# Fitting a nanobody to a DUF4364 family protein

How can a binder cover a greasy patch ringed with charges? This largely helical site on a DUF4364 family protein mixes aromatic rings, which favor burial, with charged groups that are costly to pull from water. All structures and binding outcomes here are computed from modelled interfaces, not measured.

Target: MFTNNSQQLAENKLLLLYILDRIEFPMTNAQVTQFVLENDIMNYFMLQQYLGELKDSKFIVEKQSEKHHIFILTESGKNTLSYFVNRIPKSQVERIDQLLNIQKEKMVKNRQVKADYIKISDDEYLVKLDVIEKDMSLIHLNLSVANNKQAKQICEKWREDAPNLYSQIINLLIE

Starting nanobody: QVQLQESGGGLVQPGGSLRLSCAASGTIFSMLVLGWYRQAPGKERELVASILSQANTNYAESVEGRFTISRDNVKNTLYLQMNSLKPEDTAMYYCRDLLGSSWGQGTQVTVSS

Structure prediction before any mutation:
């Protein structure tokens, strides 16, 4: 009836590293906590204990980004996960991959897309483009363009295709 | 359950050297991610060094260049070579299984003239 606590502890820490590694963009502490609890991966007290231990061992760091704290895997954490990922039961890895894909799709659907422009002068229009998710600005662009047609086309394209445009911008800057 | 036993501590003069050892039993040694922690009087435990493999080591800034962590998977032993010791290195030194919960009992290192 009792499980081996040492093996379960290591598997749970590796599972947390796996979750943090597979998220394409940093999640806040609150987003990680919500994901773990909603999907019954572990209880709140175990989660906070394991996150604390991972920070103490320098496998993750907590950084302030804008108004929120996010978790980032260190090189040590990534290397450790890569070495021991096979210790995580394959069924758990597959389950987590499916849940993360569902969460990623929900986050895309819940995004607020904003596009507006104002005329500054006869030859200058300021375009403001935003993607916001649950009070977190994912991207904010201010563009100066020469005429109303350009400003209007940019806003219309953004409203139609912001998720794809956001992804392309990120990929261009990461490369 | 992993059992860890440190040894090799002692009294040493500033600028001296010590080599700490940690014997591990109760599991396959190569499955462990191991580290050395230290705790000075009145301070919290801090990670000094960790090792995944000989090519994957990490050090606290305060000891980098002076301390070397290594492991011998044949002897199931973790080592910490401490060179150019300073009075601020005085602490109880512990080895730990970083993925598990196991700690050693500690070995005292005292650096004083």
């Amino acid at each position: 009836m009792f499980t081996n606590n040492s093996q379960q502890l290591a598997e749970n820490k590796l599972l947390l590293l796996y979750i943090l590694d597979r998220i394409e963009f940093p999640m806040t502490n609150a987003q990680v906590t919500q994901f773990v609890l909603e999907n019954d991966i572990m209880n709140y007290f175990m989660l906070q204990q394991y996150l604390g231990e991972l920070k103490d061992s320098k496998f993750i760091v907590e950084k302030q980004s804008e108004k929120h704290h996010i978790f980032i895997l260190t090189e040590s954490g990534k290397n450790t996960l890569s070495y021991f990922v096979n210790r995580i039961p394959k069924s758990q890895v597959e389950r987590i991959d499916q849940l993360l894909n569902i969460q990623k799709e929900k986050m895309v659907k819940n995004r607020q897309v904003k596009a507006d422009y104002i005329k500054i002068s006869d030859d200058e229009y300021l375009v403001k483009l935003d993607v916001i998710e649950k009070d977190m600005s994912l991207i904010h662009l201010n563009l100066s363009v020469a005429n109303n047609k350009q400003a209007k086309q940019i806003c219309e394209k953004w409203r139609e295709d912001a998720p794809n445009l956001y992804s392309q911008i990120i990929n261009l800057l990461i490369e | 359950q992993v059992q860890l036993q440190e040894s090799g501590g002692g009294l040493v003069q500033p600028g001296g050297s010590l080599r700490l050892s940690c014997a591990a039993s109760g599991t396959i040694f190569s499955m462990l991610v191991l580290g050395w922690y230290r705790q000075a009087p009145g301070k919290e435990r801090e990670l000094v060094a960790s090792i995944l493999s000989q090519a994957n080591t990490n050090y606290a800034e305060s000891v980098e260049g002076r301390f070397t962590i290594s492991r011998d998977n044949v002897k199931n032993t973790l080592y910490l070579q401490m060179n150019s010791l300073k009075p601020e290195d005085t602490a109880m030194y512990y080895c730990r299984d970083l993925l598990g919960s196991s700690w050693g009992q500690g070995t005292q290192v005292t650096v004083s003239s």

Numbering runs sequentially along each chain, without an antibody scheme.

Initially, the binder's Val33, Leu52, Leu98 and Leu99 cover the patch around target Phe59, Tyr83 and Phe84. Binder Tyr37 hydrogen-bonds to target Asp56 and Ser57, and binder Arg96 forms a salt bridge with that aspartate. Each mutant is built from and compared with the current lead, beginning with this design.

## Asn58 to Ser and Leu99 to Pro

Problem: Binder Asn58 grazes target Ser76, while Leu99, in CDR3, nestles against target Ala10, Leu14, Thr80 and Phe84. Would serine and proline, respectively, strengthen the grip?

Solution: No, the predicted grip is far weaker, and no reliable pose emerges. Proline may distort the loop, but either change could be responsible.

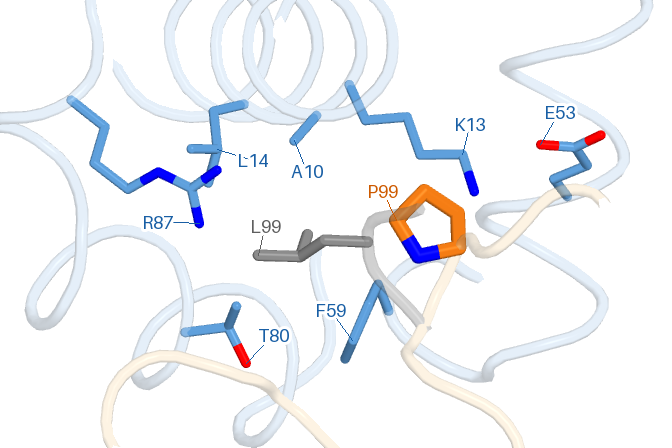
Leu99 to Pro, overlaid on the earlier pose, with the old side chain gray, the new orange, and target residues including Ala10 and Leu14 blue. Each close-up shows one of several predicted models, with close polar atoms joined by dashes; the discussion ignores those that don't recur across predictions.

## Met31 to Ile

Problem: Binder Met31, in CDR1, rests against target Arg87 and hydrogen-bonds to it through the backbone. With isoleucine, does the binder attach better?

Solution: No, predicted attachment is about as before, so Met31 stays. The hydrogen bond survives without the packing, suggesting that this side chain contributes little.

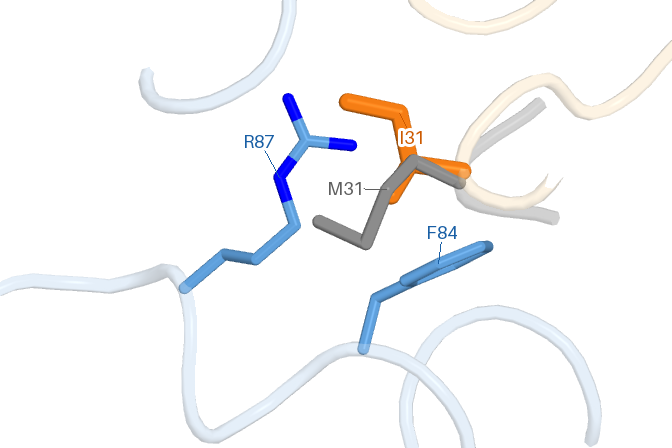
Met31 to Ile beside target Phe84 and Arg87.

## Ser53 to Phe

Problem: Binder Ser53, in CDR2, has no consistent target contact. Should we expect phenylalanine to leave binding intact?

Solution: Predicted binding changes greatly for the worse, with no dependable pose. A rigid ring may not fit here.

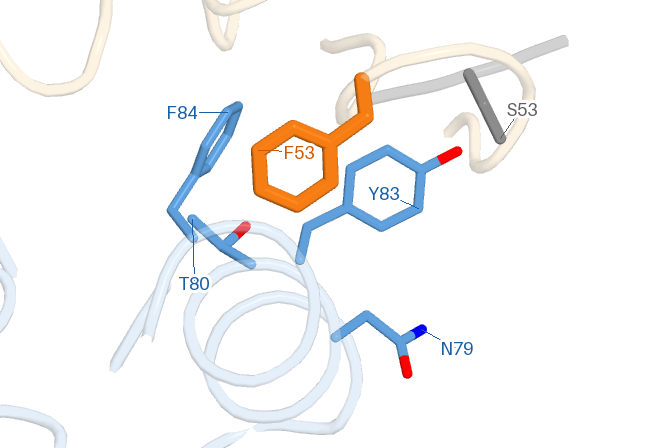
Ser53 to Phe, overlaid on the earlier pose, near target Tyr83 and Phe84.

## Leu52 to Ser and Leu99 to Asp

Problem: Binder Leu52, in CDR2, lies against target Asn79, Tyr83 and Phe84, sharing the last with Leu99. Would serine at 52 and aspartate at 99 be a step backward?

Solution: Yes, modelled binding worsens sharply, and the pose is uncertain. Polar replacements probably cover the greasy patch poorly, though their effects cannot be separated.

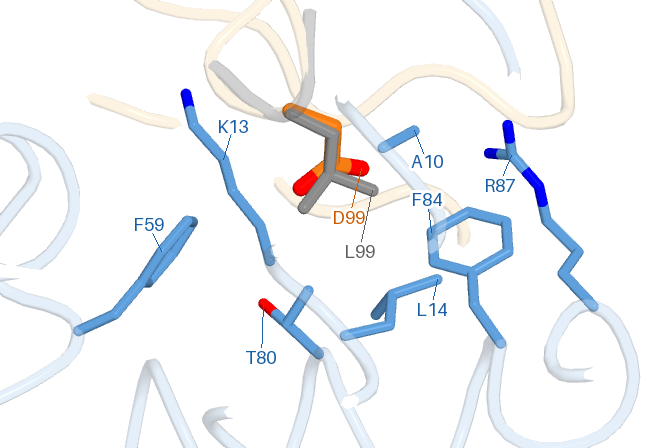
Leu99 to Asp, overlaid on the earlier pose, near target Leu14 and Phe84.

## Ser53 to Met and Ala55 to Pro

Problem: Neither Ser53 nor Ala55 in the binder's CDR2 steadily touches the target. With methionine and proline, respectively, does the mutant gain or lose affinity?

Solution: It gains predicted affinity and becomes the current lead. Met53 leans on target Tyr83, and binder Val33 now reaches target Phe59. Flexible methionine may fit where phenylalanine cannot, while Pro55, without a lasting contact, may stiffen the loop. Neither earns the credit alone.

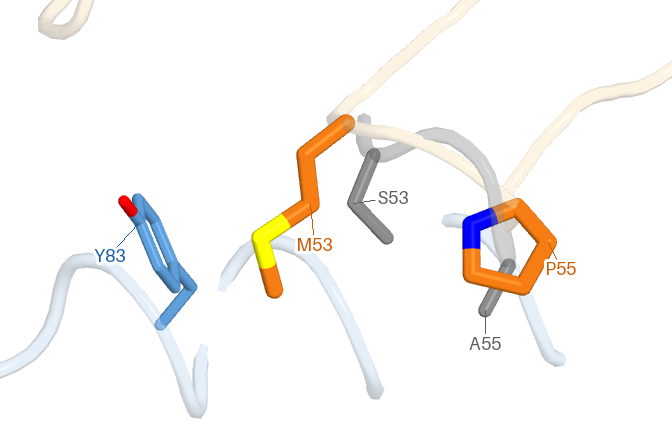
Ser53 to Met and Ala55 to Pro with target Tyr83.

## Asn58 to Phe

Problem: Binder Asn58, in CDR2, only brushes target Ser76. Would phenylalanine strengthen the grip?

Solution: Yes, it strengthens predicted binding, and this mutant becomes the current lead. The ring meets target Lys58, plausibly along the lysine's hydrocarbon stem. That apparently outweighs losing hydrogen bonds from binder Ser101 to target Lys13 and Glu53.

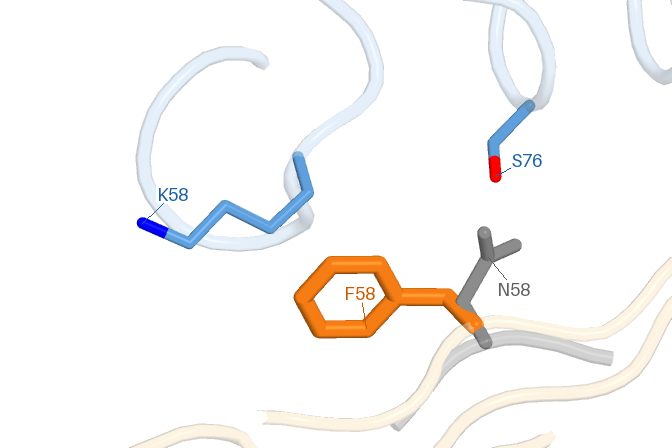
Asn58 to Phe beside target Lys58 and Ser76.

## Met53 to Trp and Leu98 to Glu

Problem: Binder Met53 contacts target Tyr83. Leu98, in CDR3, covers target Ser57 and Phe59, its backbone hydrogen-bonding to target Lys13. With tryptophan at 53 and glutamate at 98, does the binder attach better?

Solution: No, it is predicted to attach far less well, without a convincing pose. Tryptophan's bulk, a buried glutamate charge or both could explain this.

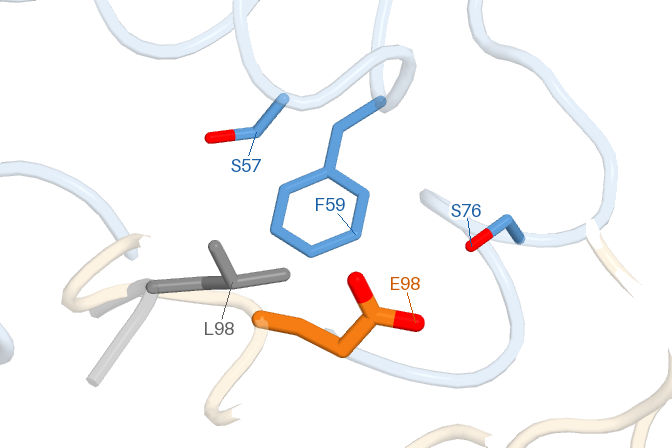
Leu98 to Glu with target Ser57, Phe59 and Ser76.

## Leu32 to Val and Gly100 to Thr

Problem: Binder Leu32, in CDR1, skims target Phe84, and Gly100, in CDR3, skims target Ser6 and Lys13. Should valine and threonine, respectively, leave binding intact or change it?

Solution: Computed binding becomes much worse. Val32 still only skims Phe84, Thr100 presses on target Phe2 and Ser6, and binder Ser101 regains its hydrogen bonds. However, binder Leu99 loses its backbone hydrogen bond to target Lys13. CDR3 may have shifted unfavorably, though Val32 could also contribute.

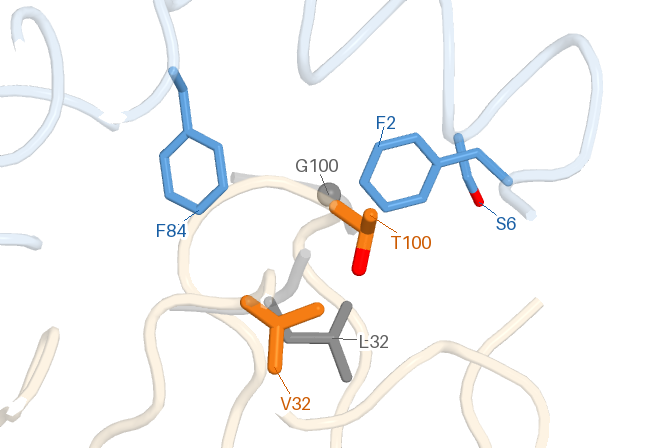
Gly100 to Thr and Leu32 to Val with target Phe2, Ser6 and Phe84.

## Leu52 to Asp and Leu99 to Ile

Problem: Binder Leu52 and Leu99 both cover the surface around target Phe84. Would aspartate at 52 and isoleucine at 99 be a step backward?

Solution: Yes, predicted binding falls steeply, leaving no trustworthy pose. Charge beside the aromatic rings is a plausible cause, but isoleucine's different branching may also fit poorly.

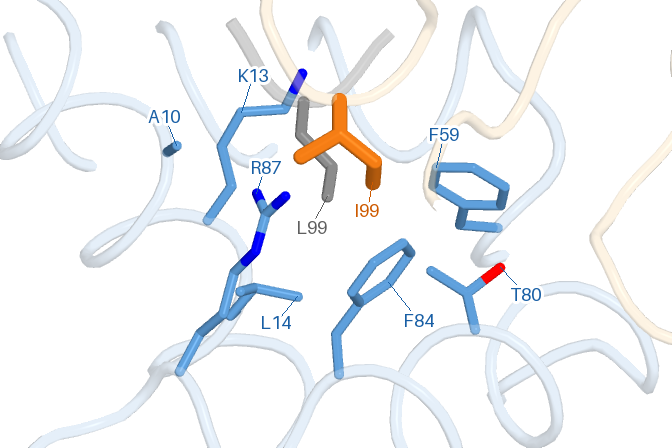
Leu99 to Ile near target Leu14, Phe59 and Phe84.

## Leu99 to Tyr

Problem: Binder Leu99 sits among target Ala10, Leu14, Thr80 and Phe84, its backbone bonded to target Lys13. Does the tyrosine mutant gain or lose affinity?

Solution: It loses a great deal of predicted affinity, and its placement is unresolved. This lone change suggests a pocket too tight for a hydroxyl-bearing ring.

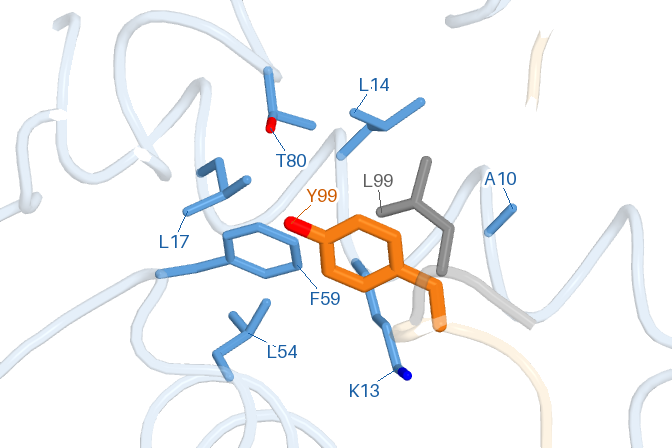
Leu99 to Tyr, overlaid on the earlier pose, near target Leu14, Leu17 and Phe59.

## Leu52 to Phe and Met53 to Trp

Problem: Binder Leu52 and Met53 both touch target Tyr83. Would phenylalanine and tryptophan, respectively, strengthen the grip?

Solution: No, the modelled grip weakens drastically, with no clear pose. Neighboring large rings may crowd the target helix, although neither change is tested alone.

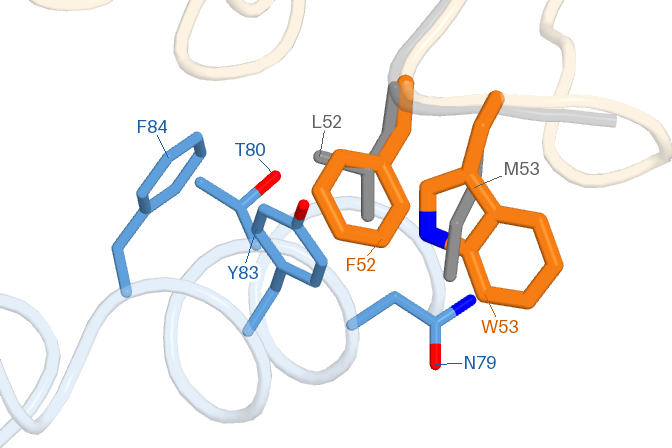
Leu52 to Phe and Met53 to Trp near target Asn79, Tyr83 and Phe84.

## Met53 to Asp

Problem: Binder Met53 rests on target Tyr83. With aspartate there, does the binder attach better?

Solution: No, it is predicted to attach less well. Asp53 hardly reaches the ring, suggesting that methionine's length and nonpolar surface matter.

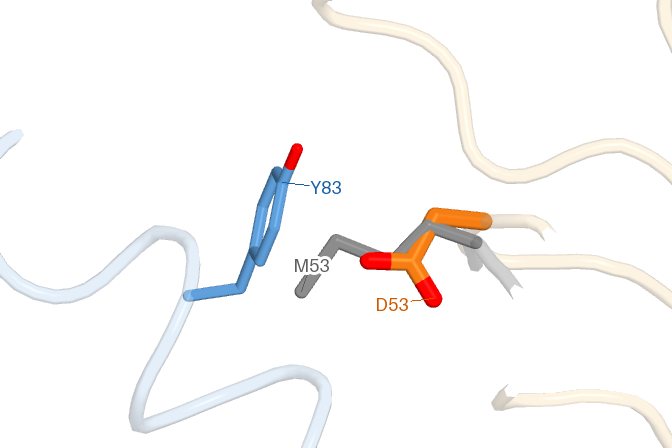
Met53 to Asp beside target Tyr83.

## Met31 to Gln and Ser101 to Gly

Problem: Binder Met31 lies against target Arg87, while Ser101, in CDR3, lightly touches target Ser6 and Leu9. Should we expect glutamine and glycine, respectively, to leave binding intact?

Solution: They change predicted binding for the better, and both enter the current lead. Gln31 keeps only the backbone hydrogen bond to Arg87, and Gly101 grazes target Lys13. These contacts do not explain the gain or show which change supplies it.

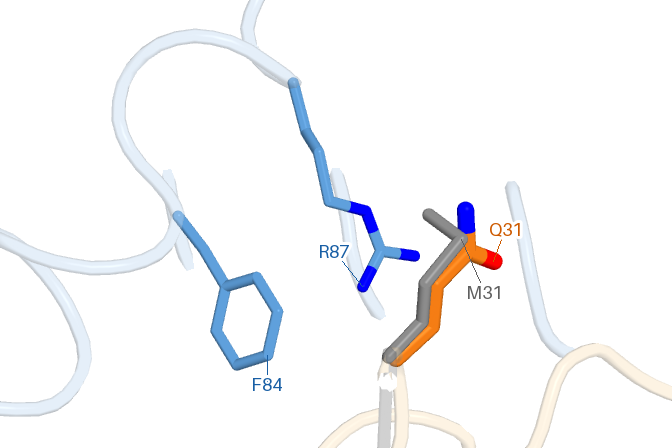
Met31 to Gln beside target Phe84 and Arg87.

## Gly100 to Leu

Problem: Binder Gly100 now brushes target Ser6, Leu9 and Ala10. Would leucine be a step backward?

Solution: Yes, computed binding worsens. Leu100 settles against target Ser6, but binder Leu99 loses its packing against target Ala10 and Thr80. As with threonine, a side chain here seems to disturb its neighbor.

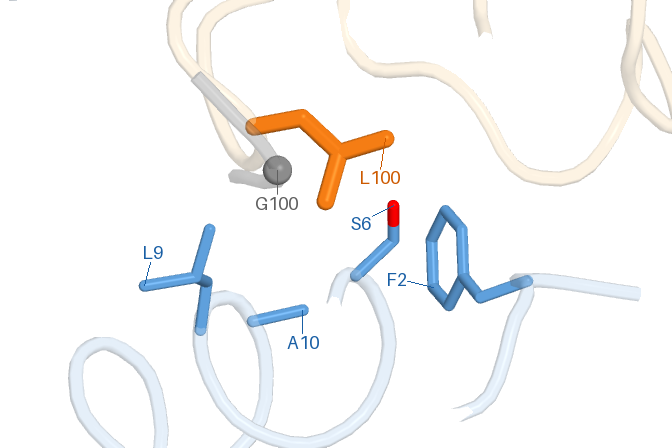
Gly100 to Leu with target Phe2, Ser6, Leu9 and Ala10.

## Leu98 to Tyr

Problem: Binder Leu98 covers target Ser57 and Phe59, its backbone bonded to target Lys13. Does the tyrosine mutant gain or lose affinity?

Solution: Predicted affinity drops sharply, and no pose is well supported. Tyrosine is probably too large or too polar for this spot.

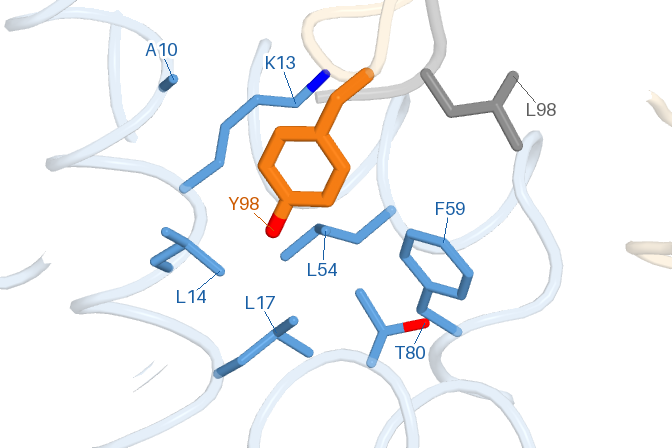
Leu98 to Tyr near target Lys13, Leu54 and Phe59.

## What this target wants

The best design carries Met31 to Gln, Ser53 to Met, Ala55 to Pro, Asn58 to Phe and Ser101 to Gly. It is predicted to bind far better than the start, with a confidently modelled interface.

Final nanobody: QVQLQESGGGLVQPGGSLRLSCAASGTIFSQLVLGWYRQAPGKERELVASILMQPNTFYAESVEGRFTISRDNVKNTLYLQMNSLKPEDTAMYYCRDLLGGSWGQGTQVTVSS

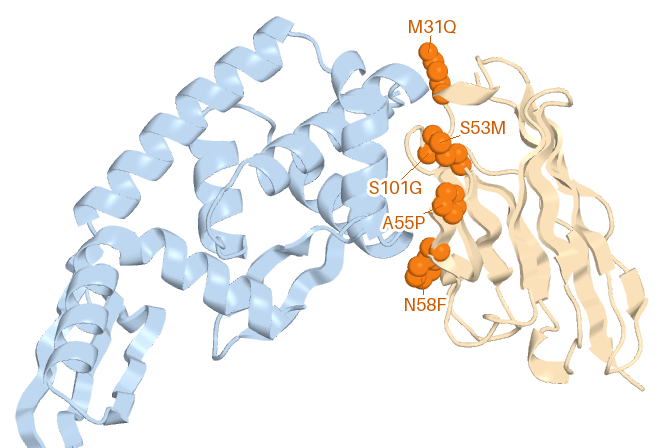
The final complex, with the target pale blue, the binder pale orange and side chains that differ from the start as orange spheres.

The predictions favor a compact aliphatic core: binder Val33, Leu52, Leu98 and Leu99 over target Phe59, Tyr83 and Phe84. Single changes support keeping Leu98 and Leu99, whereas the evidence for Leu52 comes from paired changes. Around this core, they favor flexible, nonpolar Met53 against target Tyr83 and aromatic Phe58 against target Lys58, which binder Leu47 also touches.

The modelled polar anchors include backbone hydrogen bonds from binder Gln31 to target Arg87 and from Leu98 and Leu99 to target Lys13. Binder Tyr37 and Arg96 engage target Asp56, and binder Asn56 bonds to target Asn79, though no mutant probes these side chains.

The predictions disfavor aromatic rings at binder positions 53, 98 and 99, aspartate at 53, added bulk at Gly100 and, less certainly, polar or charged replacements for the core leucines.